# Changing a minibinder against a Longimonas pyrophosphokinase

The target is 2-amino-4-hydroxy-6-hydroxymethyldihydropteridine pyrophosphokinase from Longimonas.

Target sequence: MPPPAAWTDAYLGVGANLGDRRAQIDQALVQLDAQAGVSVERVSSAYESEAHRRAGQEAVPAFINGVVHIRTALSAHALLRATQALEEQAGRSASAPRWAPRPLDIDLLMVGTETARTERLTLPHPRVHERRFVLMPWAELAPNLWVPDPFDATVQNLLQTCSDTHALHRRSGPLARSLFPT

Starting binder: MEELTAEEARKNRRFNMRLYEKLYREYYNKLYEKGLFSPETKKILDDSAKELKKEFRKEKLRTEEERERYEKRIVKEFEEELWSKVEKLLEKLR

Modelled complex:
Amino acid sequence: MPPPAAWTDAYLGVGANLGDRRAQIDQALVQLDAQAGVSVERVSSAYESEAHRRAGQEAVPAFINGVVHIRTALSAHALLRATQALEEQAGRSASAPRWAPRPLDIDLLMVGTETARTERLTLPHPRVHERRFVLMPWAELAPNLWVPDPFDATVQNLLQTCSDTHALHRRSGPLARSLFPT
Amino acid sequence: MEELTAEEARKNRRFNMRLYEKLYREYYNKLYEKGLFSPETKKILDDSAKELKKEFRKEKLRTEEERERYEKRIVKEFEEELWSKVEKLLEKLR
């Protein structure tokens, strides 16, 4: 295994829509920061989607979403494995079946300026341009960050051109309070 | 005794994370350069790094002088502990 070239910046999308949503995100961020080779640098505000009904009687649950800026010495694939392990731990509330829905999602948005298109990993995240719930908190942290091929635009530009019009509400109170004590 | 202000806490965290980055990178590379890099020695590094982060949470540093003294102590302790564990592993494999 080659040595790490350098610590690099990476951005992760986080979301939860089951249980105590904020607590699940906060716990995941504490565990992420505890990983060897990872440091949580900054975290966006929490953004909440409005619950709404789709056609018929199906209700769309409200999500809490945010974006996390980390420094990492992990490769993109090692980081993916680490975040997948965190998702499994969050969904593994005491004896939960493998097939049960997971209460936490962590998506890799960018790892440095790496582009990747493998079976298991696409970087930058392939759907980021369609997701206002990612772009809004991401633009809070890094509006001028250049997102490489295939987007070739700043995060702010992606937000401005995003066709997703779902309402989002920025919530008071910081995510990851236990990482940033006052 | 007295709690850190929000500004002091943020500065302290930034300092600690930069020290962590420096130490992790330095000793990762030293293991590689010395021909000692393996799953076992990487685990030793990773475990030591996780313990280091726990120690960061115990310190309330307010001045640059305090940070400099703390850094010198932490670097020395980290290095001594890491190489002690690596040496024990190597003796076991002998």

All structures and outcomes here are computed predictions, not experimental measurements.

## The face of helix 1

The first round makes the change Y20H. The binder's Tyr20 rests against target Trp7 and hydrogen-bonds to the backbone of Gly37. Is the variant a predicted improvement over the starting design?

Yes, and it becomes the incumbent, the design on which further changes are made. Histidine keeps both interactions, while binder Ala6, Tyr32 and Phe37 gain contacts near the target's termini. The smaller ring may let the helix settle differently.

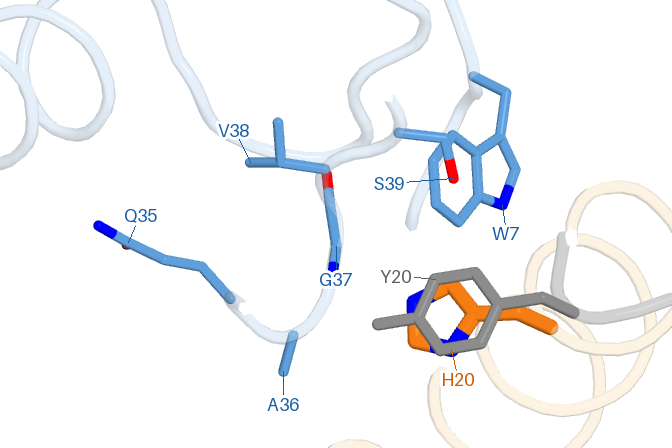
Y20H beside target Trp7 and Gly37, with the old side chain gray, the new one orange and target residues blue. Only one of the repeated predictions is pictured each time, with dashes for its possible hydrogen bonds; a bond that most other predictions lack is treated as absent in the text.

A6V enlarges the binder's Ala6, which touches target Thr182. Is the variant expected to hold on as well as before?

Yes, about as well, so the incumbent stays. Valine meets the same threonine and finds no new partner, while binder Phe37 loses target Pro2.

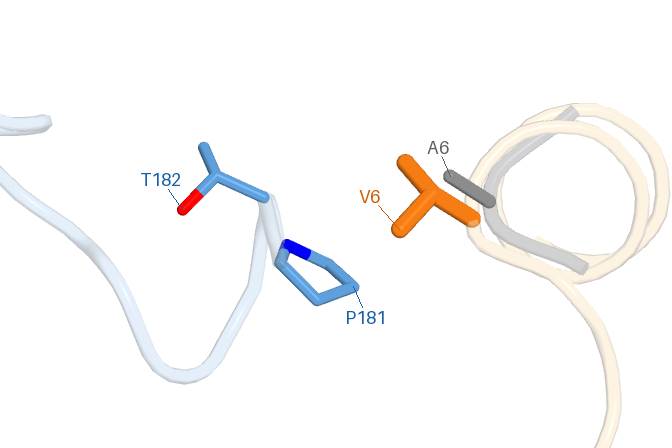
A6V near target Pro181 and Thr182.

The binder's Arg13 forms a salt bridge with target Asp33, hydrogen-bonds to the backbones of Val40 and Leu179, and lies against Leu179 and Phe180. Does R13E strengthen predicted binding?

No, it gets far weaker, and no reliable binding arrangement emerges. Glutamate cannot donate those hydrogen bonds, a likely cause, and would also bring negative charge toward target Asp33.

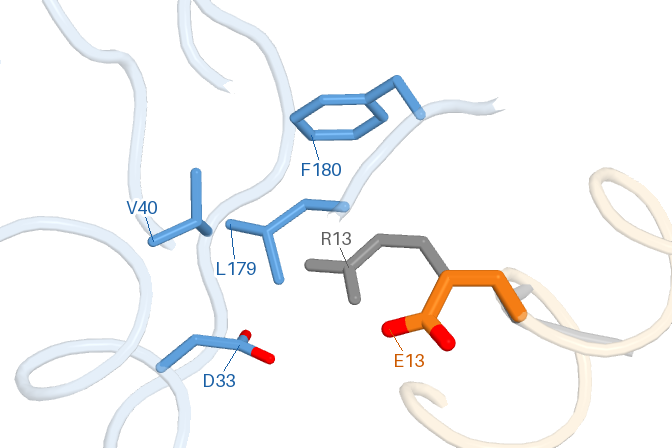
R13E overlaid on the earlier pose, with target Asp33, Val40, Leu179 and Phe180.

## Helix 2 and the target's Ala34 to Ala36

D46N removes the charge from the binder's Asp46, which sits against target Ala36. Is this variant predicted to bind worse?

Yes, far worse: the binder can no longer be placed with confidence. Asparagine is nearly the same size, so the charge may matter, but the alanine contact does not explain why.

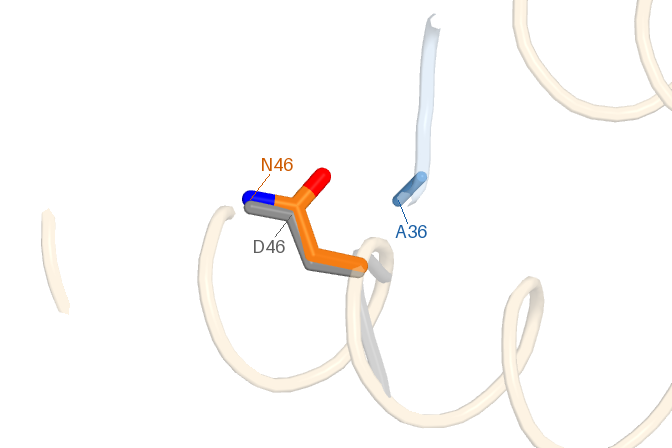
D46N overlaid on the earlier pose, beside target Ala36.

The binder's Arg57, paired with target Asp33 in the starting design, only grazes Ala34 in the incumbent. Is R57K an improvement in modelled binding?

No, it is a large step backward, leaving the docking uncertain. Lysine keeps the positive charge, so charge alone seems insufficient, though such a faint contact cannot account for the loss.

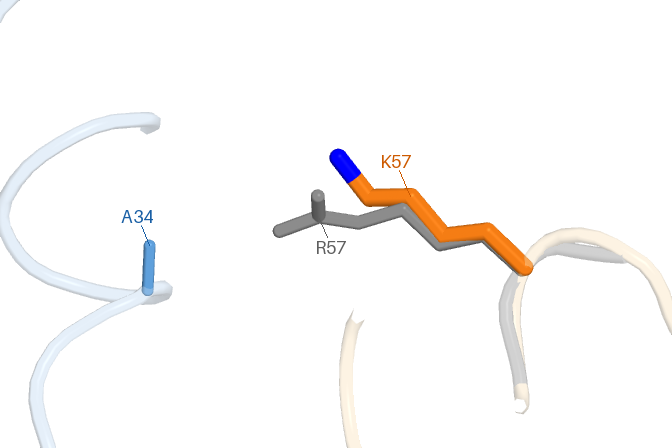
R57K overlaid on the earlier pose, beside target Ala34.

K50R makes the opposite swap at the binder's Lys50, which leans on target Ala36. Does the variant still hold on as well in the prediction?

Yes, just as well, and the incumbent is retained. Arginine touches the same alanine, suggesting that either long side chain serves.

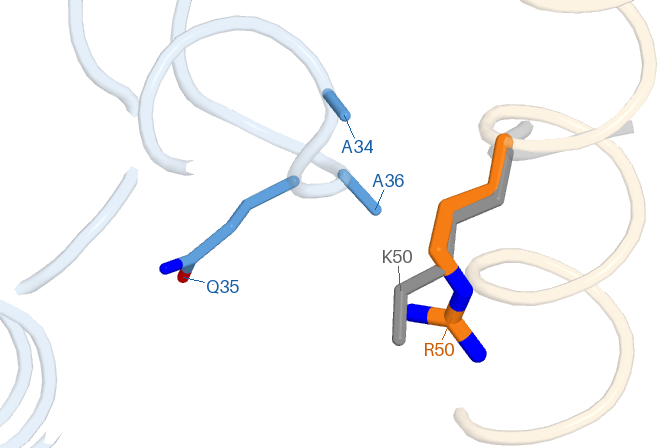
K50R near target Ala34, Gln35 and Ala36.

## The target's strand and termini

In helix 1, the binder's Met17 lies against Ser39 and Glu41 of a target strand. Does M17N strengthen predicted binding?

Yes, greatly, and the variant becomes the incumbent, carrying Y20H along. Asn17 keeps the contact with target Ser39 and adds hydrogen bonds to Glu41 and the backbone of Val40. An amide probably suits this polar surface because it satisfies groups that methionine merely covers.

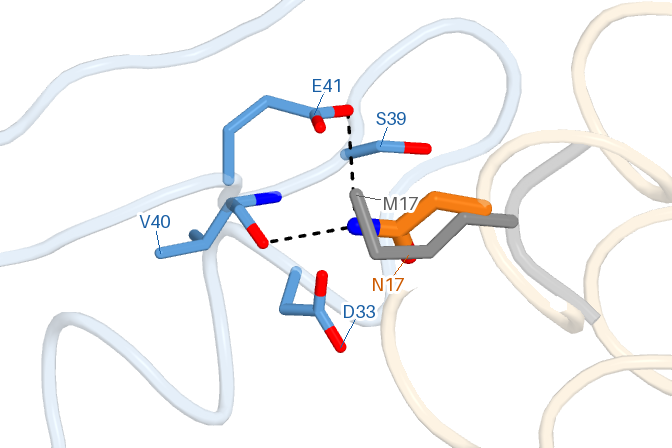
M17N with target Ser39, Val40 and Glu41.

Y32I replaces the binder's Tyr32, which meets target Pro2 and Pro3 from the end of helix 1. Is the variant expected to bind worse?

No, about equally, and tyrosine stays. Isoleucine touches target Met1 and Pro2, so this terminal stretch appears not to require an aromatic ring.

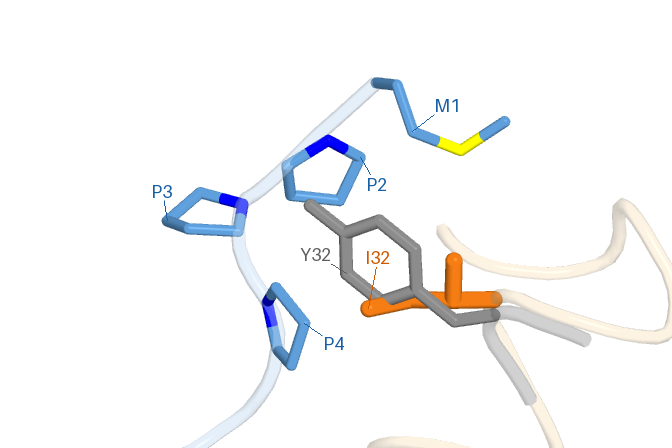
Y32I beside target Met1 through Pro4.

This round repeats A6V, now with Asn17 in the binder and Ala6 still against target Thr182. Is it a predicted improvement over the incumbent?

No, it is a step backward. Valine only brushes Thr182. Binder Glu3 and Leu4 now reach that residue, but His20 and Tyr24 lose their contacts with target Gly37. The added bulk may nudge the helix, and a change that is neutral in one design can evidently be costly in another.

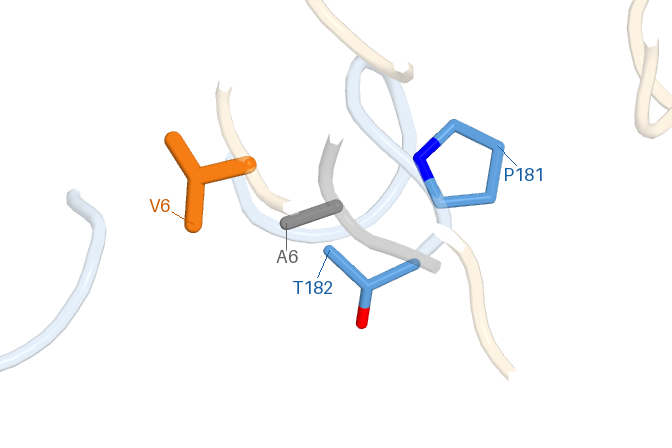
A6V with target Pro181 and Thr182.

## Across the binder's helices

K92E reverses the charge of the binder's Lys92, a helix 3 residue with no lasting target contact. Does it strengthen computed binding?

No, that stays about the same, and the change is dropped. Glutamate has no steady partner either, which probably explains the indifference.

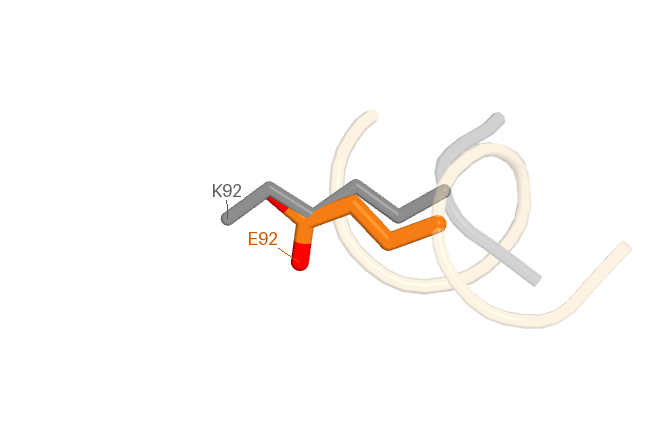
K92E, with no target residue near enough to draw.

Back in helix 1, the binder's Arg25 rests on target Trp7, close to the like charge of target Arg71. Is R25P predicted to hold on as well as the incumbent?

No, it holds on less well. Proline still touches Trp7 and removes the charge conflict, but it lacks the backbone hydrogen bond donor that a helix relies on. Helix strain plausibly outweighs any relief.

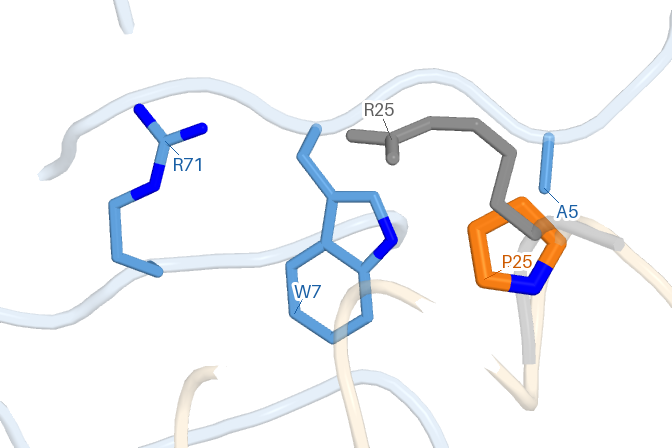
R25P near target Ala5, Trp7 and Arg71.

From helix 2, the binder's Lys53 hydrogen-bonds to the backbones of target Asp33, Gln35 and Val38, and touches Ala34. Is K53M expected to bind worse?

Yes, far worse, with no dependable placement on the target. Methionine has a similar shape but no ammonium group, so the hydrogen bonds to backbone carbonyls are probably what this position contributes.

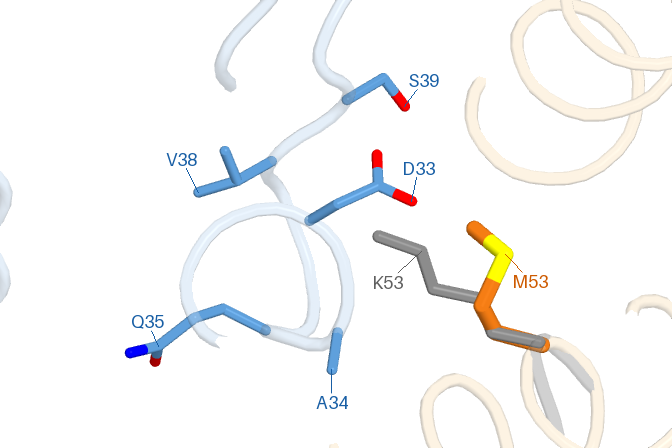
K53M overlaid on the earlier pose, with target Asp33, Ala34, Gln35 and Val38.

R13N puts a neutral amide in place of the binder's Arg13, which links target Asp33, Val40, Leu179 and Phe180. Is it an improvement in predicted binding?

No, it is a large step backward. Asn13 makes no stable contact, the binder shifts, and its Ala6 and Ala9 lose the target's C-terminus. Since glutamate also fares badly, arginine's reach, charge and hydrogen bonding seem to be what is missed.

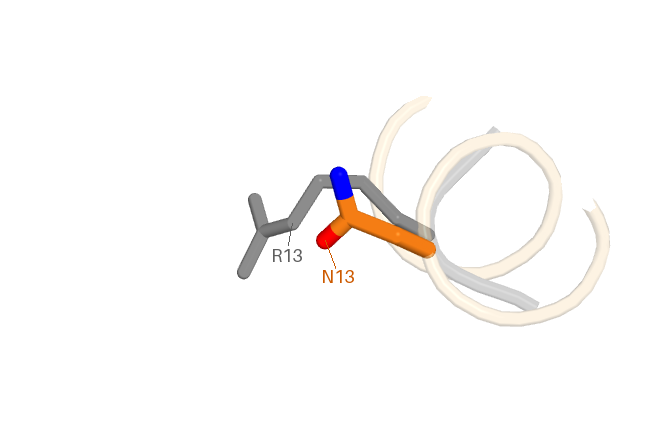
R13N with the old binder laid onto the new pose and no target residue near enough to draw.

A49S adds a hydroxyl to the binder's Ala49, which skims target Ala36 from helix 2. Does the modelled variant still hold on as well?

Yes, just as well, without displacing the incumbent. Serine sits more fully against Ala36, but binder His20 loses that contact and its hydrogen bond to target Gly37. Gain and loss may cancel.

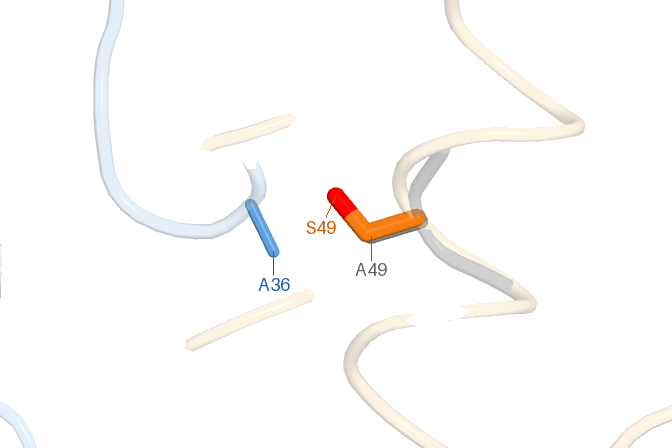
A49S beside target Ala36.

## Helix 1 against the target's N-terminus and strands

Y32W offers a larger ring where the binder's Tyr32 touches target Pro2 and Pro3. Does it strengthen predicted binding?

No, that stays about the same, and tyrosine is kept. Tryptophan spreads over target Met1 through Pro4, yet the extra coverage brings no clear benefit, perhaps because this chain end is flexible.

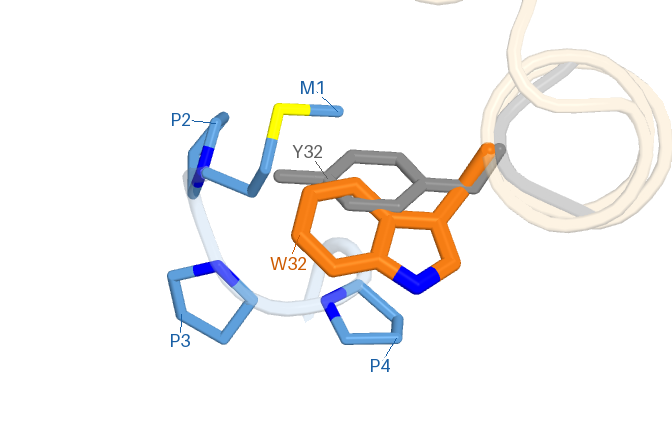
Y32W beside target Met1 through Pro4.

The binder's Glu21 lies against target Trp7 and forms a salt bridge with Arg71. Is E21P expected to bind worse?

Yes, far worse, and no trustworthy complex is found. Proline removes the charge and may also distort the helix; this round cannot separate those effects.

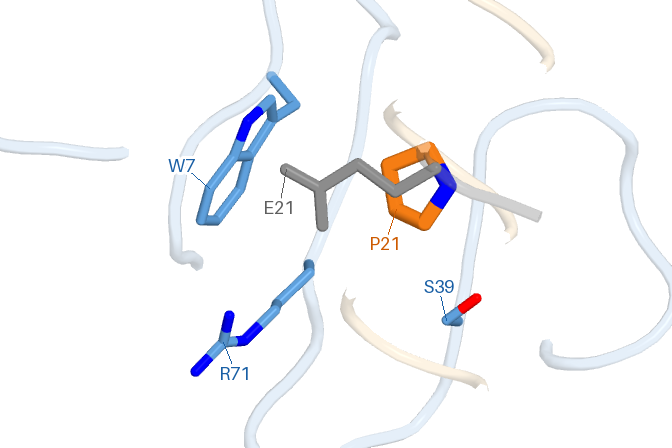
E21P with target Trp7, Ser39 and Arg71.

The binder's Asn17 touches target Ser39 and hydrogen-bonds to Glu41 and the Val40 backbone. Is N17I a predicted improvement over the incumbent?

No, it is a step backward. Isoleucine keeps only the Ser39 contact, and binder Arg13 loses its hydrogen bond to target Leu179. A new salt bridge from binder Arg14 to target Glu41 apparently cannot compensate. As with methionine, the likely shortcoming is a nonpolar side chain facing polar groups.

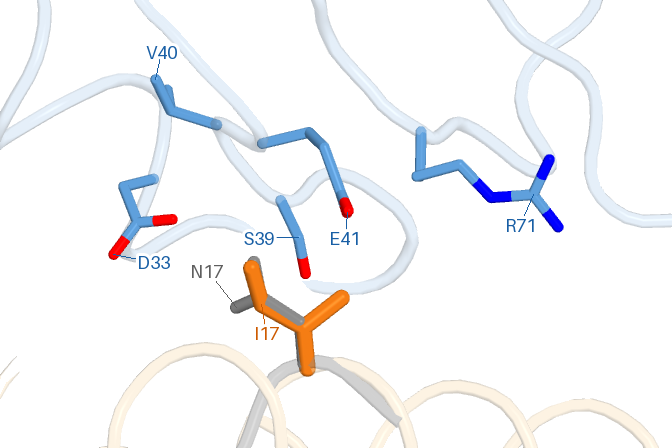
N17I with target Ser39, Val40 and Glu41.

E21A trims the binder's Glu21, the partner of target Trp7 and Arg71. Is the variant predicted to hold on as well as before?

No, far less well. Alanine still touches Trp7, but the Arg71 salt bridge disappears, as does the one between binder Arg18 and target Glu41. Because alanine suits helices, lost charge pairing is the likeliest cause shared with the proline variant.

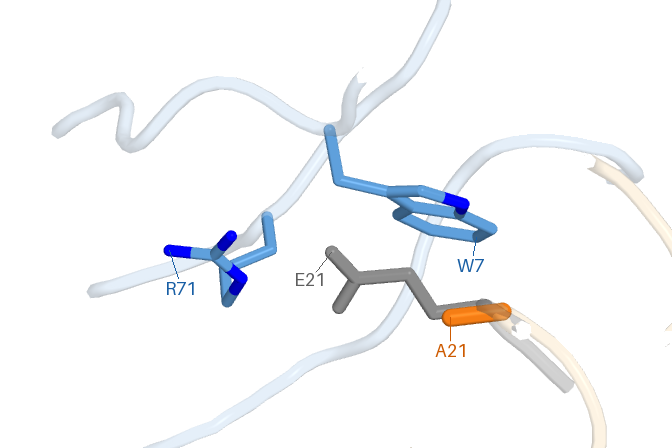
E21A with target Trp7 and Arg71.

## The whole interface

The best design carries Y20H and M17N, and its predicted binding is far better than that of the start.

Final binder: MEELTAEEARKNRRFNNRLHEKLYREYYNKLYEKGLFSPETKKILDDSAKELKKEFRKEKLRTEEERERYEKRIVKEFEEELWSKVEKLLEKLR

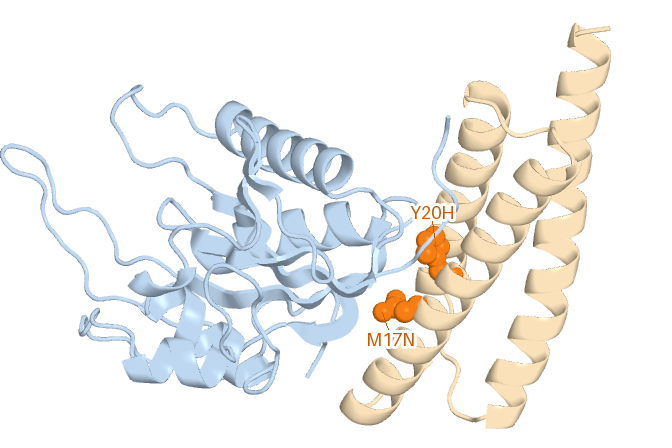
The final complex, with the target pale blue, the binder pale orange and the side chains from Y20H and M17N as orange spheres.

The predictions favor a binder with well-placed polar side chains. On helix 1, that means Arg13 reaching target Asp33 and nearby backbone, Asn17 hydrogen-bonding to target Val40 and Glu41, and Glu21 pairing with target Arg71. At binder position 20, beside target Trp7, histidine is preferred to tyrosine. On helix 2, they favor Lys53 as a donor to the target's backbone, along with Asp46 and Arg57, whose importance the contacts leave unexplained.

They disfavor removing those charges, swapping Arg57 for lysine, making binder position 17 nonpolar, placing proline within helix 1, and putting valine at position 6 once Asn17 is present. Binder positions 32, 49, 50 and 92 tolerate the changes tried, but covering more of the target's N-terminus does not by itself improve predicted binding.